# Recognition of a DUF2190 domain-containing protein by an antibody Fv

A glutamate in a short, acidic loop was the landmark of this site on a DUF2190 domain-containing protein. The starting binder, an antibody Fv with heavy and light variable domains, held it with both a salt bridge and a hydrogen bond.

Target sequence: MSVSYEGIGQWAATFACGGVREGQVVKVSANGTVSGCEEGDRFCGMALAVSRDGTACTVALGGMVTAAYSGGTEPAAGWINLAADGNGGVAVVSAGGRSCLAVDVDSAARTVTFVL

Starting design: VH: QVQLQQSGTELKKPGASVKISCKATGYTFKHYLIEWIKQRPGHGLEWIGEILPDDGDTNYNENFKGKATFTANTSSNTVYMQLSSLTSEDSAVYYCARTRPTTYDAYWGQGTLVTVSA VL: DIVMTQSQKFMSTSVGDRVSVTCKASQNIGNALAWYQEKPGQSPKTLIYSASNRHSGVPDRFTGSASGTDFTLTITNVQSEDLAEYFCQQHYNLPHTFGGGTKLEIK

Folding the sequences together gives this model.
């Protein structure tokens, strides 16, 4: 039995942006504006779609998302601290970041699904 | 280019406290951890804990709770470790290390010798 | 707490040799392991992070590897300046524990 995590209770908004790609975690960088994250950043959400000219993006701010993960610590299901890894994905950190409820970890794909 | 400068040698009496500083220079890495490590002769290295100066978030080794307290002054890129109620068991070299939060790649300070004697 | 065991406290080698320093974790820690070098009279320096990545400026004769919970620091073409104590540390879970160290002597 498989469970879909996408589309259930997702909350999104449109922001100005530059240099943002779909599927990467983002942060608020100015009023009404998001940017990609540096390593260690506390991300606000994930870019779901980017406009054709790259100047606007739809950002998931709540609900469940699936992100690539990196870093030295394997995510586990349950409450974990996640920060941006600087490459569009996330990493488990011992301090900082944000507390997230991880609901699925795919070690082969190196992805984690968590609640924003 | 990353340099961590620790404060100088401390000679203290039992029951006193000491505050060791660790200043980062030559680098402005906004999301770095500062870890603290104890080294006694013949006892290897012992992790005391860590602080993320950005928001002051801390993690302590249970063995050092109540003994060590970390604080940070972000405007001066300096973190501090205070050791309280000193005993001879606290005589050691204390290191700070600046580590990246996701990989734990680290740069070490030069160490601070603390000697506790009556 | 995760226990990191360096079973060899002392090792002797000669210039030009190949030597391996080992570290065993008490549980799976993935690749969350670093290697440090402490030369006499100096502070520790990072050699390896994330089990196999060289810290900036570390010569390629230092190599980190892992097999399950067994971690190895290999030094090829050993030099006289490699006289040091070598420590591992895990960053998988708090507290971030160290191995007991291995002192390398150069004959």
């Amino acid at each position: 039995m498989s469970v879909s995590y996408e589309g259930i209770g997702q909350w999104a908004a449109t922001f100005a942006c530059g240099g943002v790609r779909e599927g990467q975690v983002v942060k608020v960088s100015a009023n009404g504006t998001v940017s990609g994250c540096e390593e260690g950043d506390r991300f606000c959400g994930m870019a779901l779609a980017v406009s054709r000219d790259g100047t606007a993006c739809t950002v998931a701010l709540g609900g469940m998302v699936t992100a690539a993960y990196s870093g030295g610590t394997e995510p586990a299901a349950g409450w974990i601290n996640l920060a941006a890894d600087g490459n569009g994905g996330v990493a488990v950190v011992s301090a900082g970041g944000r507390s997230c409820l991880a609901v699925d970890v795919d070690s082969a794909a190196r992805t984690v699904t968590f609640v924003l | 280019q990353v340099q961590l400068q620790q404060s100088g040698t401390e000679l203290k009496k039992p029951g006193a406290s000491v505050k060791i500083s660790c200043k980062a220079t030559g680098y402005t890495f906004k999301h770095y951890l500062i870890e603290w490590i104890k080294q006694r002769p013949g006892h290897g290295l012992e992790w005391i804990g860590e602080i993320l100066p950005d928001d002051g978030d801390t993690n302590y080794n249970e063995n050092f709770k109540g003994k060590a307290t970390f604080t940070a002054n972000t405007s001066s890129n300096t973190v501090y470790m205070q050791l309280s109620s000193l005993t001879s068991e606290d005589s050691a070299v204390y290191y700070c290390a600046r580590t990246r939060p996701t990989t734990y790649d680290a740069y070490w300070g030069q160490g601070t010798l603390v000697t506790v004697s009556a | 707490d995760i226990v990191m065991t360096q079973s060899q406290k002392f090792m002797s080698t000669s210039v030009g040799d190949r030597v391996s320093v080992t570290c065993k974790a008490s549980q799976n820690i993935g690749n969350a392991l670093a290697w440090y070098q402490e030369k006499p009279g100096q502070s520790p320096k990072t050699l390896i992070y994330s089990a196999s990545n060289r810290h900036s400026g570390v010569p390629d004769r230092f190599t980190g590897s892992a097999s399950g919970t067994d971690f190895t620091l290999t030094i090829t073409n050993v030099q006289s300046e490699d006289l040091a104590e070598y420590f591992c540390q895990q960053h998988y879970n708090l507290p971030h524990t160290f191995g007991g160290g291995t002192k390398l002597e150069i004959k």

Residues are numbered sequentially along each chain, not by an antibody convention. Every structure and binding outcome described here came from prediction, and nothing was measured.

The glutamate was target E39, engaged by heavy R100 and T102. Besides its loop (E38 to D41), the site took in two other target loops, G71 to E74 and V93 to G96. Each mutant was built on the best design so far and compared with it.

## 1. Heavy H31Y

Heavy H31, in CDR-H1, lay against target G40 and D41 and hydrogen-bonded to D41. As a result of H31Y, predicted affinity fell sharply. The mutant had no reliable bound arrangement, so its contacts could not be read. The longer tyrosine may have been unable to reproduce the histidine's hydrogen bond while fitting against the loop.

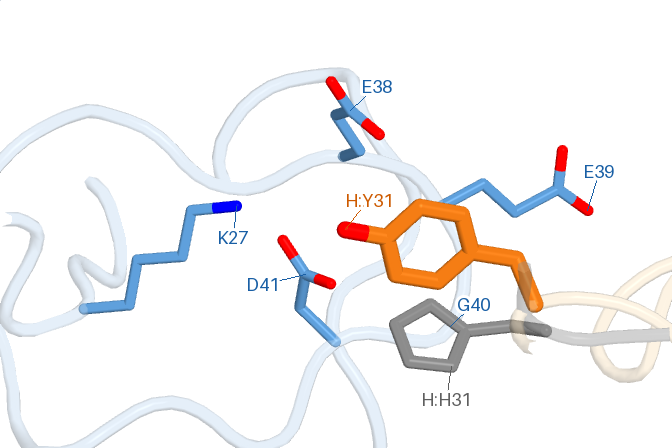
Heavy H31Y near target K27 and E38 to D41, with the old side chain in gray, the new one in orange and target residues in blue. Each close-up shows one of several predicted models, with close polar atoms joined by dashes; the discussion ignores those that don't recur across predictions.

## 2. Heavy D57R/Y104H

Heavy D57, in CDR-H2, hydrogen-bonded to the backbone of target G96, and heavy Y104, in CDR-H3, to target S94. When D57R/Y104H was examined, the result was a large loss in predicted binding. No dependable model of the complex emerged. Arginine could have been repelled by the nearby target R42, and histidine could have fallen short of S94, but the two effects could not be separated.

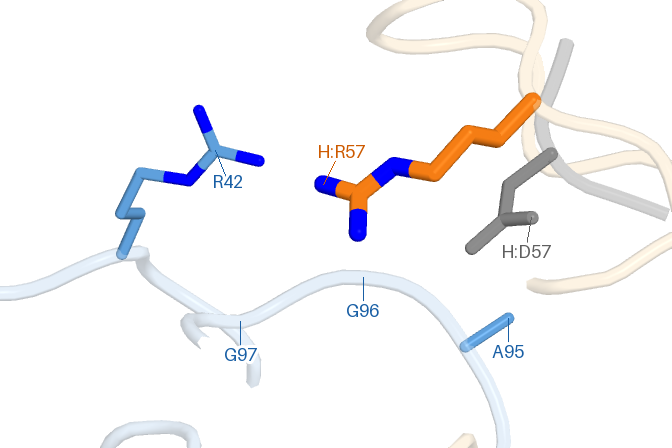
Heavy D57R near target R42, A95, G96 and G97.

## 3. Heavy F29R

Heavy F29, in CDR-H1, only grazed target E39. With F29R swapped in, the Fv was predicted to be a stronger binder. The arginine formed a salt bridge with E39, joining heavy R100 at that carboxylate. A phenyl ring offers little to a charged group, so the gain probably came from giving the acidic loop another positive partner. F29R was carried forward.

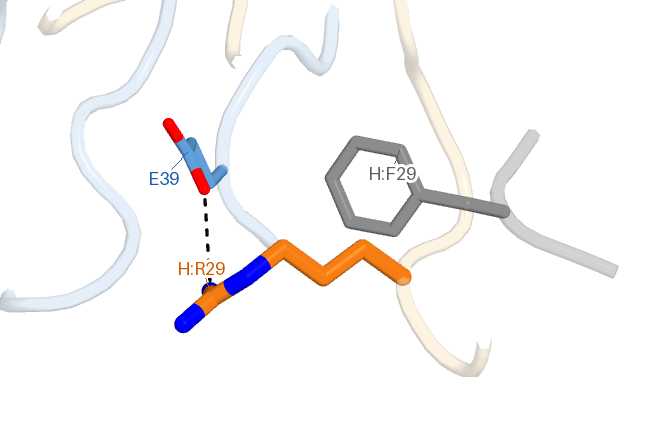
Heavy F29R beside target E39.

## 4. Heavy I34M

Heavy I34, in CDR-H1, had no lasting contact with the target. I34M was about neutral for predicted binding. Methionine stayed out of contact too, and although light Y92 stopped resting on target T73, there was no evident net cost. An exchange of similar hydrophobic residues away from the target apparently mattered little, and the best design so far kept I34.

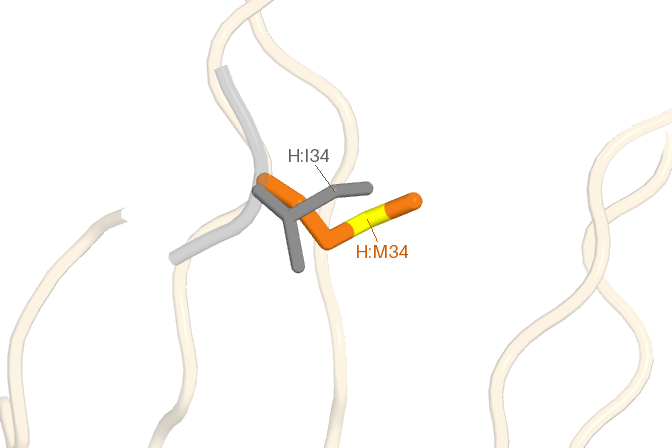
Heavy I34M, with no target residue close enough to be drawn.

## 5. Heavy D57F

This mutant changed only heavy D57, the hydrogen-bond partner of the target G96 backbone. With D57F, computed affinity dropped steeply. The phenylalanine leaned on target A95 but could not make the hydrogen bond. Both mutants that replaced this aspartate had fared badly, suggesting that a small, acidic side chain suited the spot near G96 and target R42 better than a bulky one.

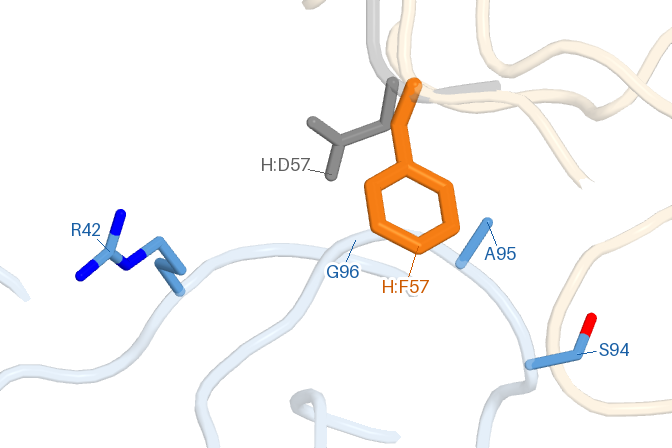
Heavy D57F near target R42, S94, A95 and G96.

## 6. Heavy P101F/light Y92W

Heavy P101, in CDR-H3, brushed target E39, G40, V92 and V93, while light Y92, in CDR-L3, rested on target T73. Modelling P101F/Y92W showed a large loss of binding relative to the best design so far. The phenylalanine pressed on target G40, V93 and A95, the tryptophan covered target T73 and E74, and the Fv shifted on the target. The shift suggested that the added bulk did not fit the original arrangement, though neither edit could be singled out.

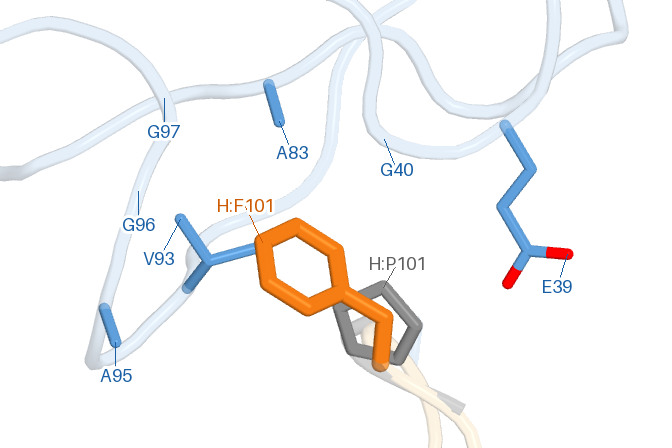
Heavy P101F among target E39, G40, A83, V93 and A95 to G97.

## 7. Heavy L33S

Heavy L33, in CDR-H1, lightly touched target S94 and A95. Swapping in L33S left a weaker predicted binder. The serine made no steady contact with the target. Slight as its contact was, the leucine may have filled space beside the loop or supported neighbouring binder side chains, which a small polar residue could not do.

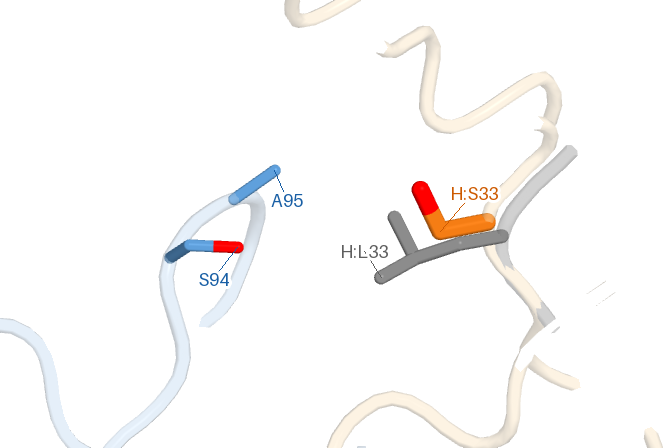
Heavy L33S near target S94 and A95.

## 8. Heavy E50Y

Heavy E50, in CDR-H2, hydrogen-bonded to target S94. E50Y made essentially no difference to predicted binding. The tyrosine settled on target A95 instead, as did heavy L33, and heavy P101 closed on target E39 and G40. Meanwhile heavy K30 lost its salt bridge to target D41, heavy L52 its contact with A95, and heavy D57 its bond to target G96.

New packing seemed to offset the lost interactions, and the edit was not kept. The result also implied that the missing G96 bond was not the whole explanation for D57F.

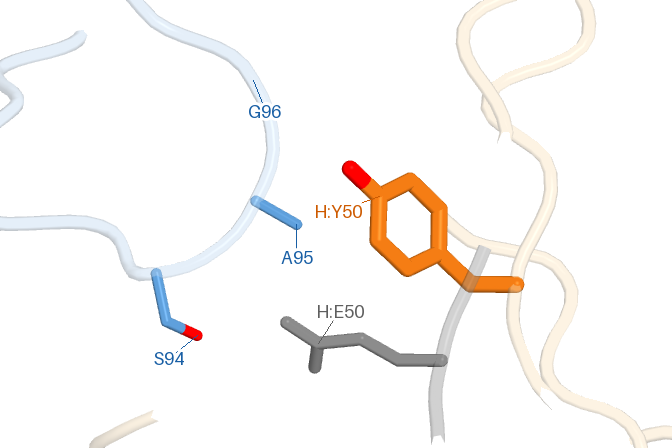
Heavy E50Y near target S94, A95 and G96.

## 9. Heavy R29L/L33F

Heavy R29 formed a salt bridge with target E39, and heavy L33 lay at the edge of target S94 and A95. Following R29L/L33F, predicted affinity decreased greatly, and the Fv could no longer be placed on the target with confidence. Leucine necessarily gave up the charge pair, and phenylalanine may have crowded the loop, but their shares in the loss were unknown.

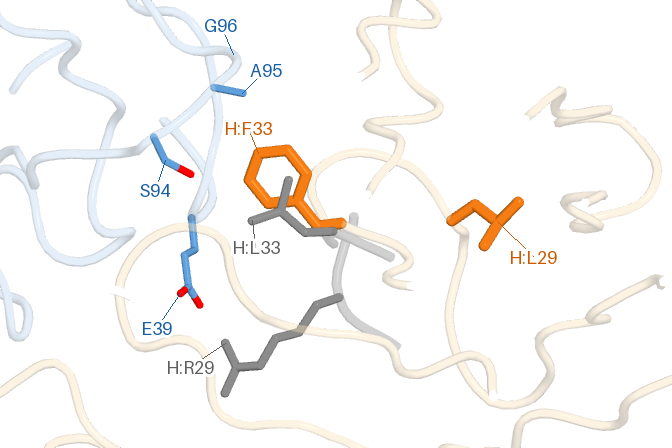
Heavy L33F and R29L with target E39, S94, A95 and G96.

## 10. Heavy T103H

Heavy T103, in CDR-H3, skimmed target G71 and G72. For T103H, the computed result was a loss of binding relative to the best design so far. The histidine lay more fully against G71, so the contacts did not explain the decline. Possibly the ring was awkward next to heavy T102, which paired backbone to backbone with G72.

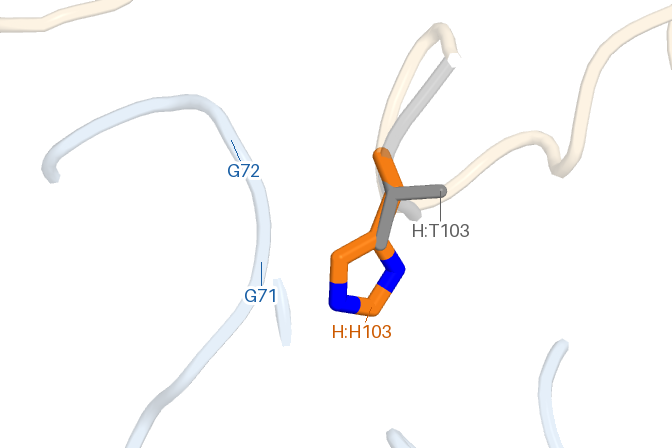
Heavy T103H beside target G71 and G72.

## 11. Heavy I34M/light H96F

Heavy I34 was out of contact with the target, and light H96, in CDR-L3, just reached target S94. With I34M/H96F swapped in, the design became a stronger predicted binder. The methionine again stayed clear of the target, while the phenylalanine packed against S94. Since I34M alone had been neutral, H96F was the likelier source of the gain, perhaps because its slightly larger, nonpolar ring closed a gap. Both edits were carried forward.

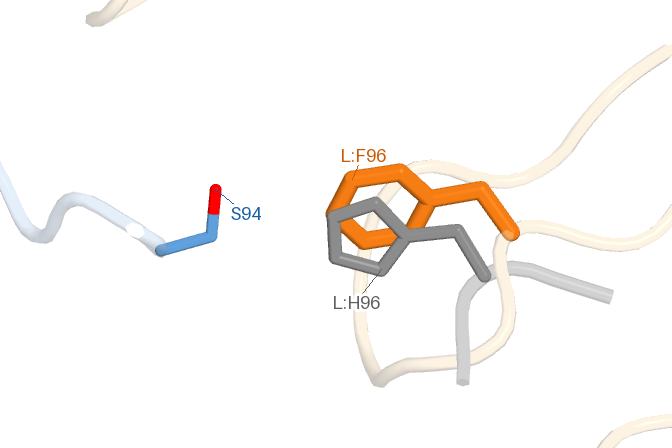
Light H96F beside target S94.

## 12. Heavy P101A/Y104M

In the best design so far, heavy P101 rested on target E39, and heavy Y104 hydrogen-bonded to both the side chain and backbone of target S94. P101A/Y104M was a loss for predicted binding. The alanine only brushed target V92 and V93, and the methionine held no steady contact. Heavy K30 also drew away from target E38 and D41, and from the like-charged target K27. Removing the tyrosine hydroxyl and shrinking residue 101 could each have loosened the fit.

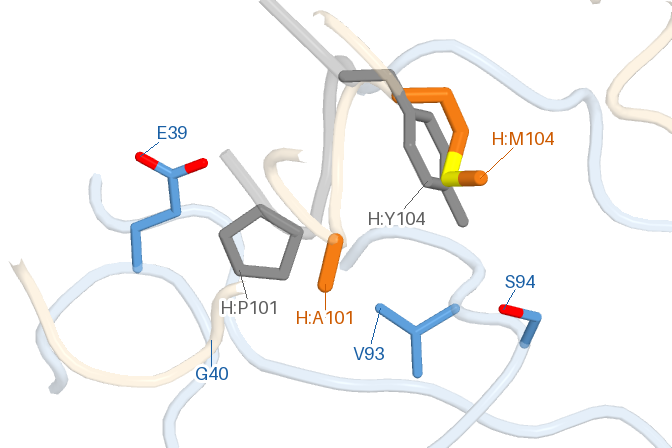
Heavy P101A and Y104M near target E39, G40, V93 and S94.

## 13. Heavy P101I

Here heavy P101, which lay against target E39, was changed alone. As a result of P101I, predicted affinity increased. The isoleucine packed on target V93, and heavy K30 turned its contact with target E38 into a salt bridge, although light A32 lost a backbone hydrogen bond with target G72.

A branched aliphatic side chain is a natural partner for valine. Isoleucine may have offered more reach than alanine without the bulk of phenylalanine, though those two had been tried only alongside other edits. P101I was carried forward.

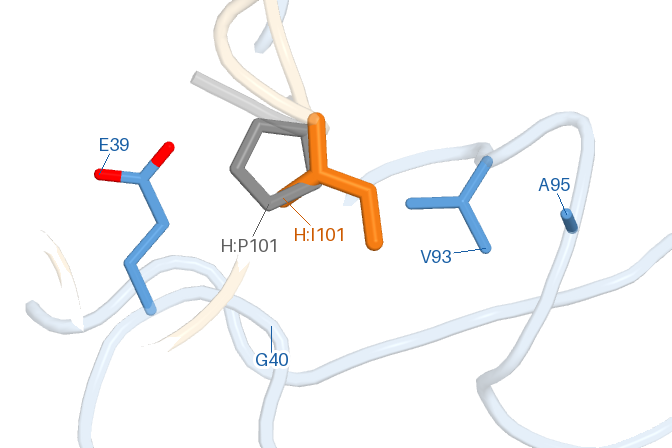
Heavy P101I among target E39, G40, V93 and A95.

## 14. Light A32I

Light A32, in CDR-L1, made glancing contact with target G72 and T73. When A32I was modelled, the result was a large loss of binding. The isoleucine pressed on both residues, but light H91 lost its backbone hydrogen bond to T73 and light Y92 its packing there. Across the interface, heavy I101 gained contact with target E39 and G40, and the salt bridge from heavy K30 to target E38 lapsed into simple contact. The larger side chain probably acted as a wedge, so the alanine stayed.

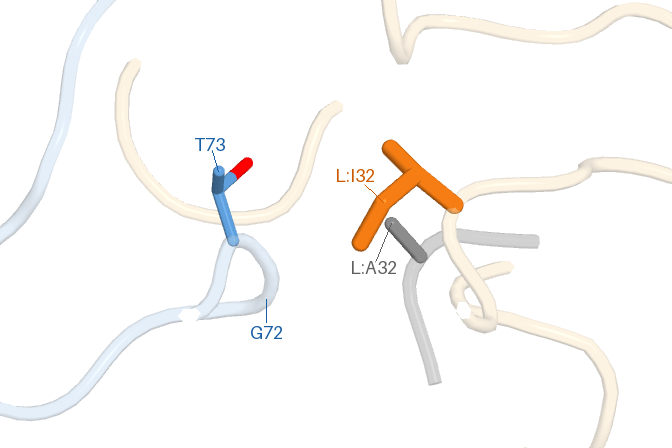
Light A32I beside target G72 and T73.

## The resulting design

The best design overall was mutant 13, carrying heavy F29R/I34M/P101I and light H96F. Its interface was modelled with confidence, and its predicted binding was far better than that of the starting Fv.

Final design: VH: QVQLQQSGTELKKPGASVKISCKATGYTRKHYLMEWIKQRPGHGLEWIGEILPDDGDTNYNENFKGKATFTANTSSNTVYMQLSSLTSEDSAVYYCARTRITTYDAYWGQGTLVTVSA VL: DIVMTQSQKFMSTSVGDRVSVTCKASQNIGNALAWYQEKPGQSPKTLIYSASNRHSGVPDRFTGSASGTDFTLTITNVQSEDLAEYFCQQHYNLPFTFGGGTKLEIK

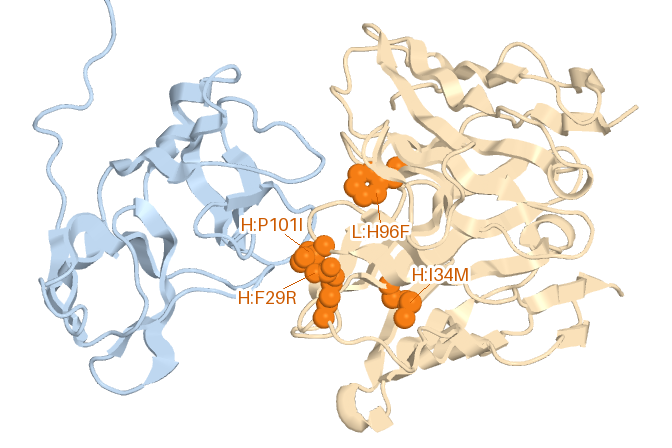
The whole final complex, with the target in pale blue, the binder in pale orange and the side chains that differ from the start as orange spheres.

## What the target wanted from a binder

At the target's acidic loop, the predictions favored positive charge and hydrogen bonding: heavy R29, R100 and T102 at E39, heavy K30 at E38 and D41, and the compact heavy H31 at G40 and D41.

Along target V93 to G96, they favored fitted nonpolar side chains among polar ones. Heavy I101 met V93, light F96 met S94 and heavy L52 met A95, with leucine preferred to serine at heavy 33. Heavy Y104, N59 and E50 hydrogen-bonded to S94, though E50 proved replaceable by tyrosine, and heavy D57 bonded to G96.

At target G71 to T73, the predictions favored a close approach, with backbone hydrogen bonds from heavy T102 and light H91, packing from light Y92, and small residues at light 32 and heavy 103. They argued against the larger side chains tried at those two positions and at heavy 31 and 57. Added contact alone was a poor guide: the modelled gains came with a matching charge or a modest increase in nonpolar bulk that left most of the polar network in place.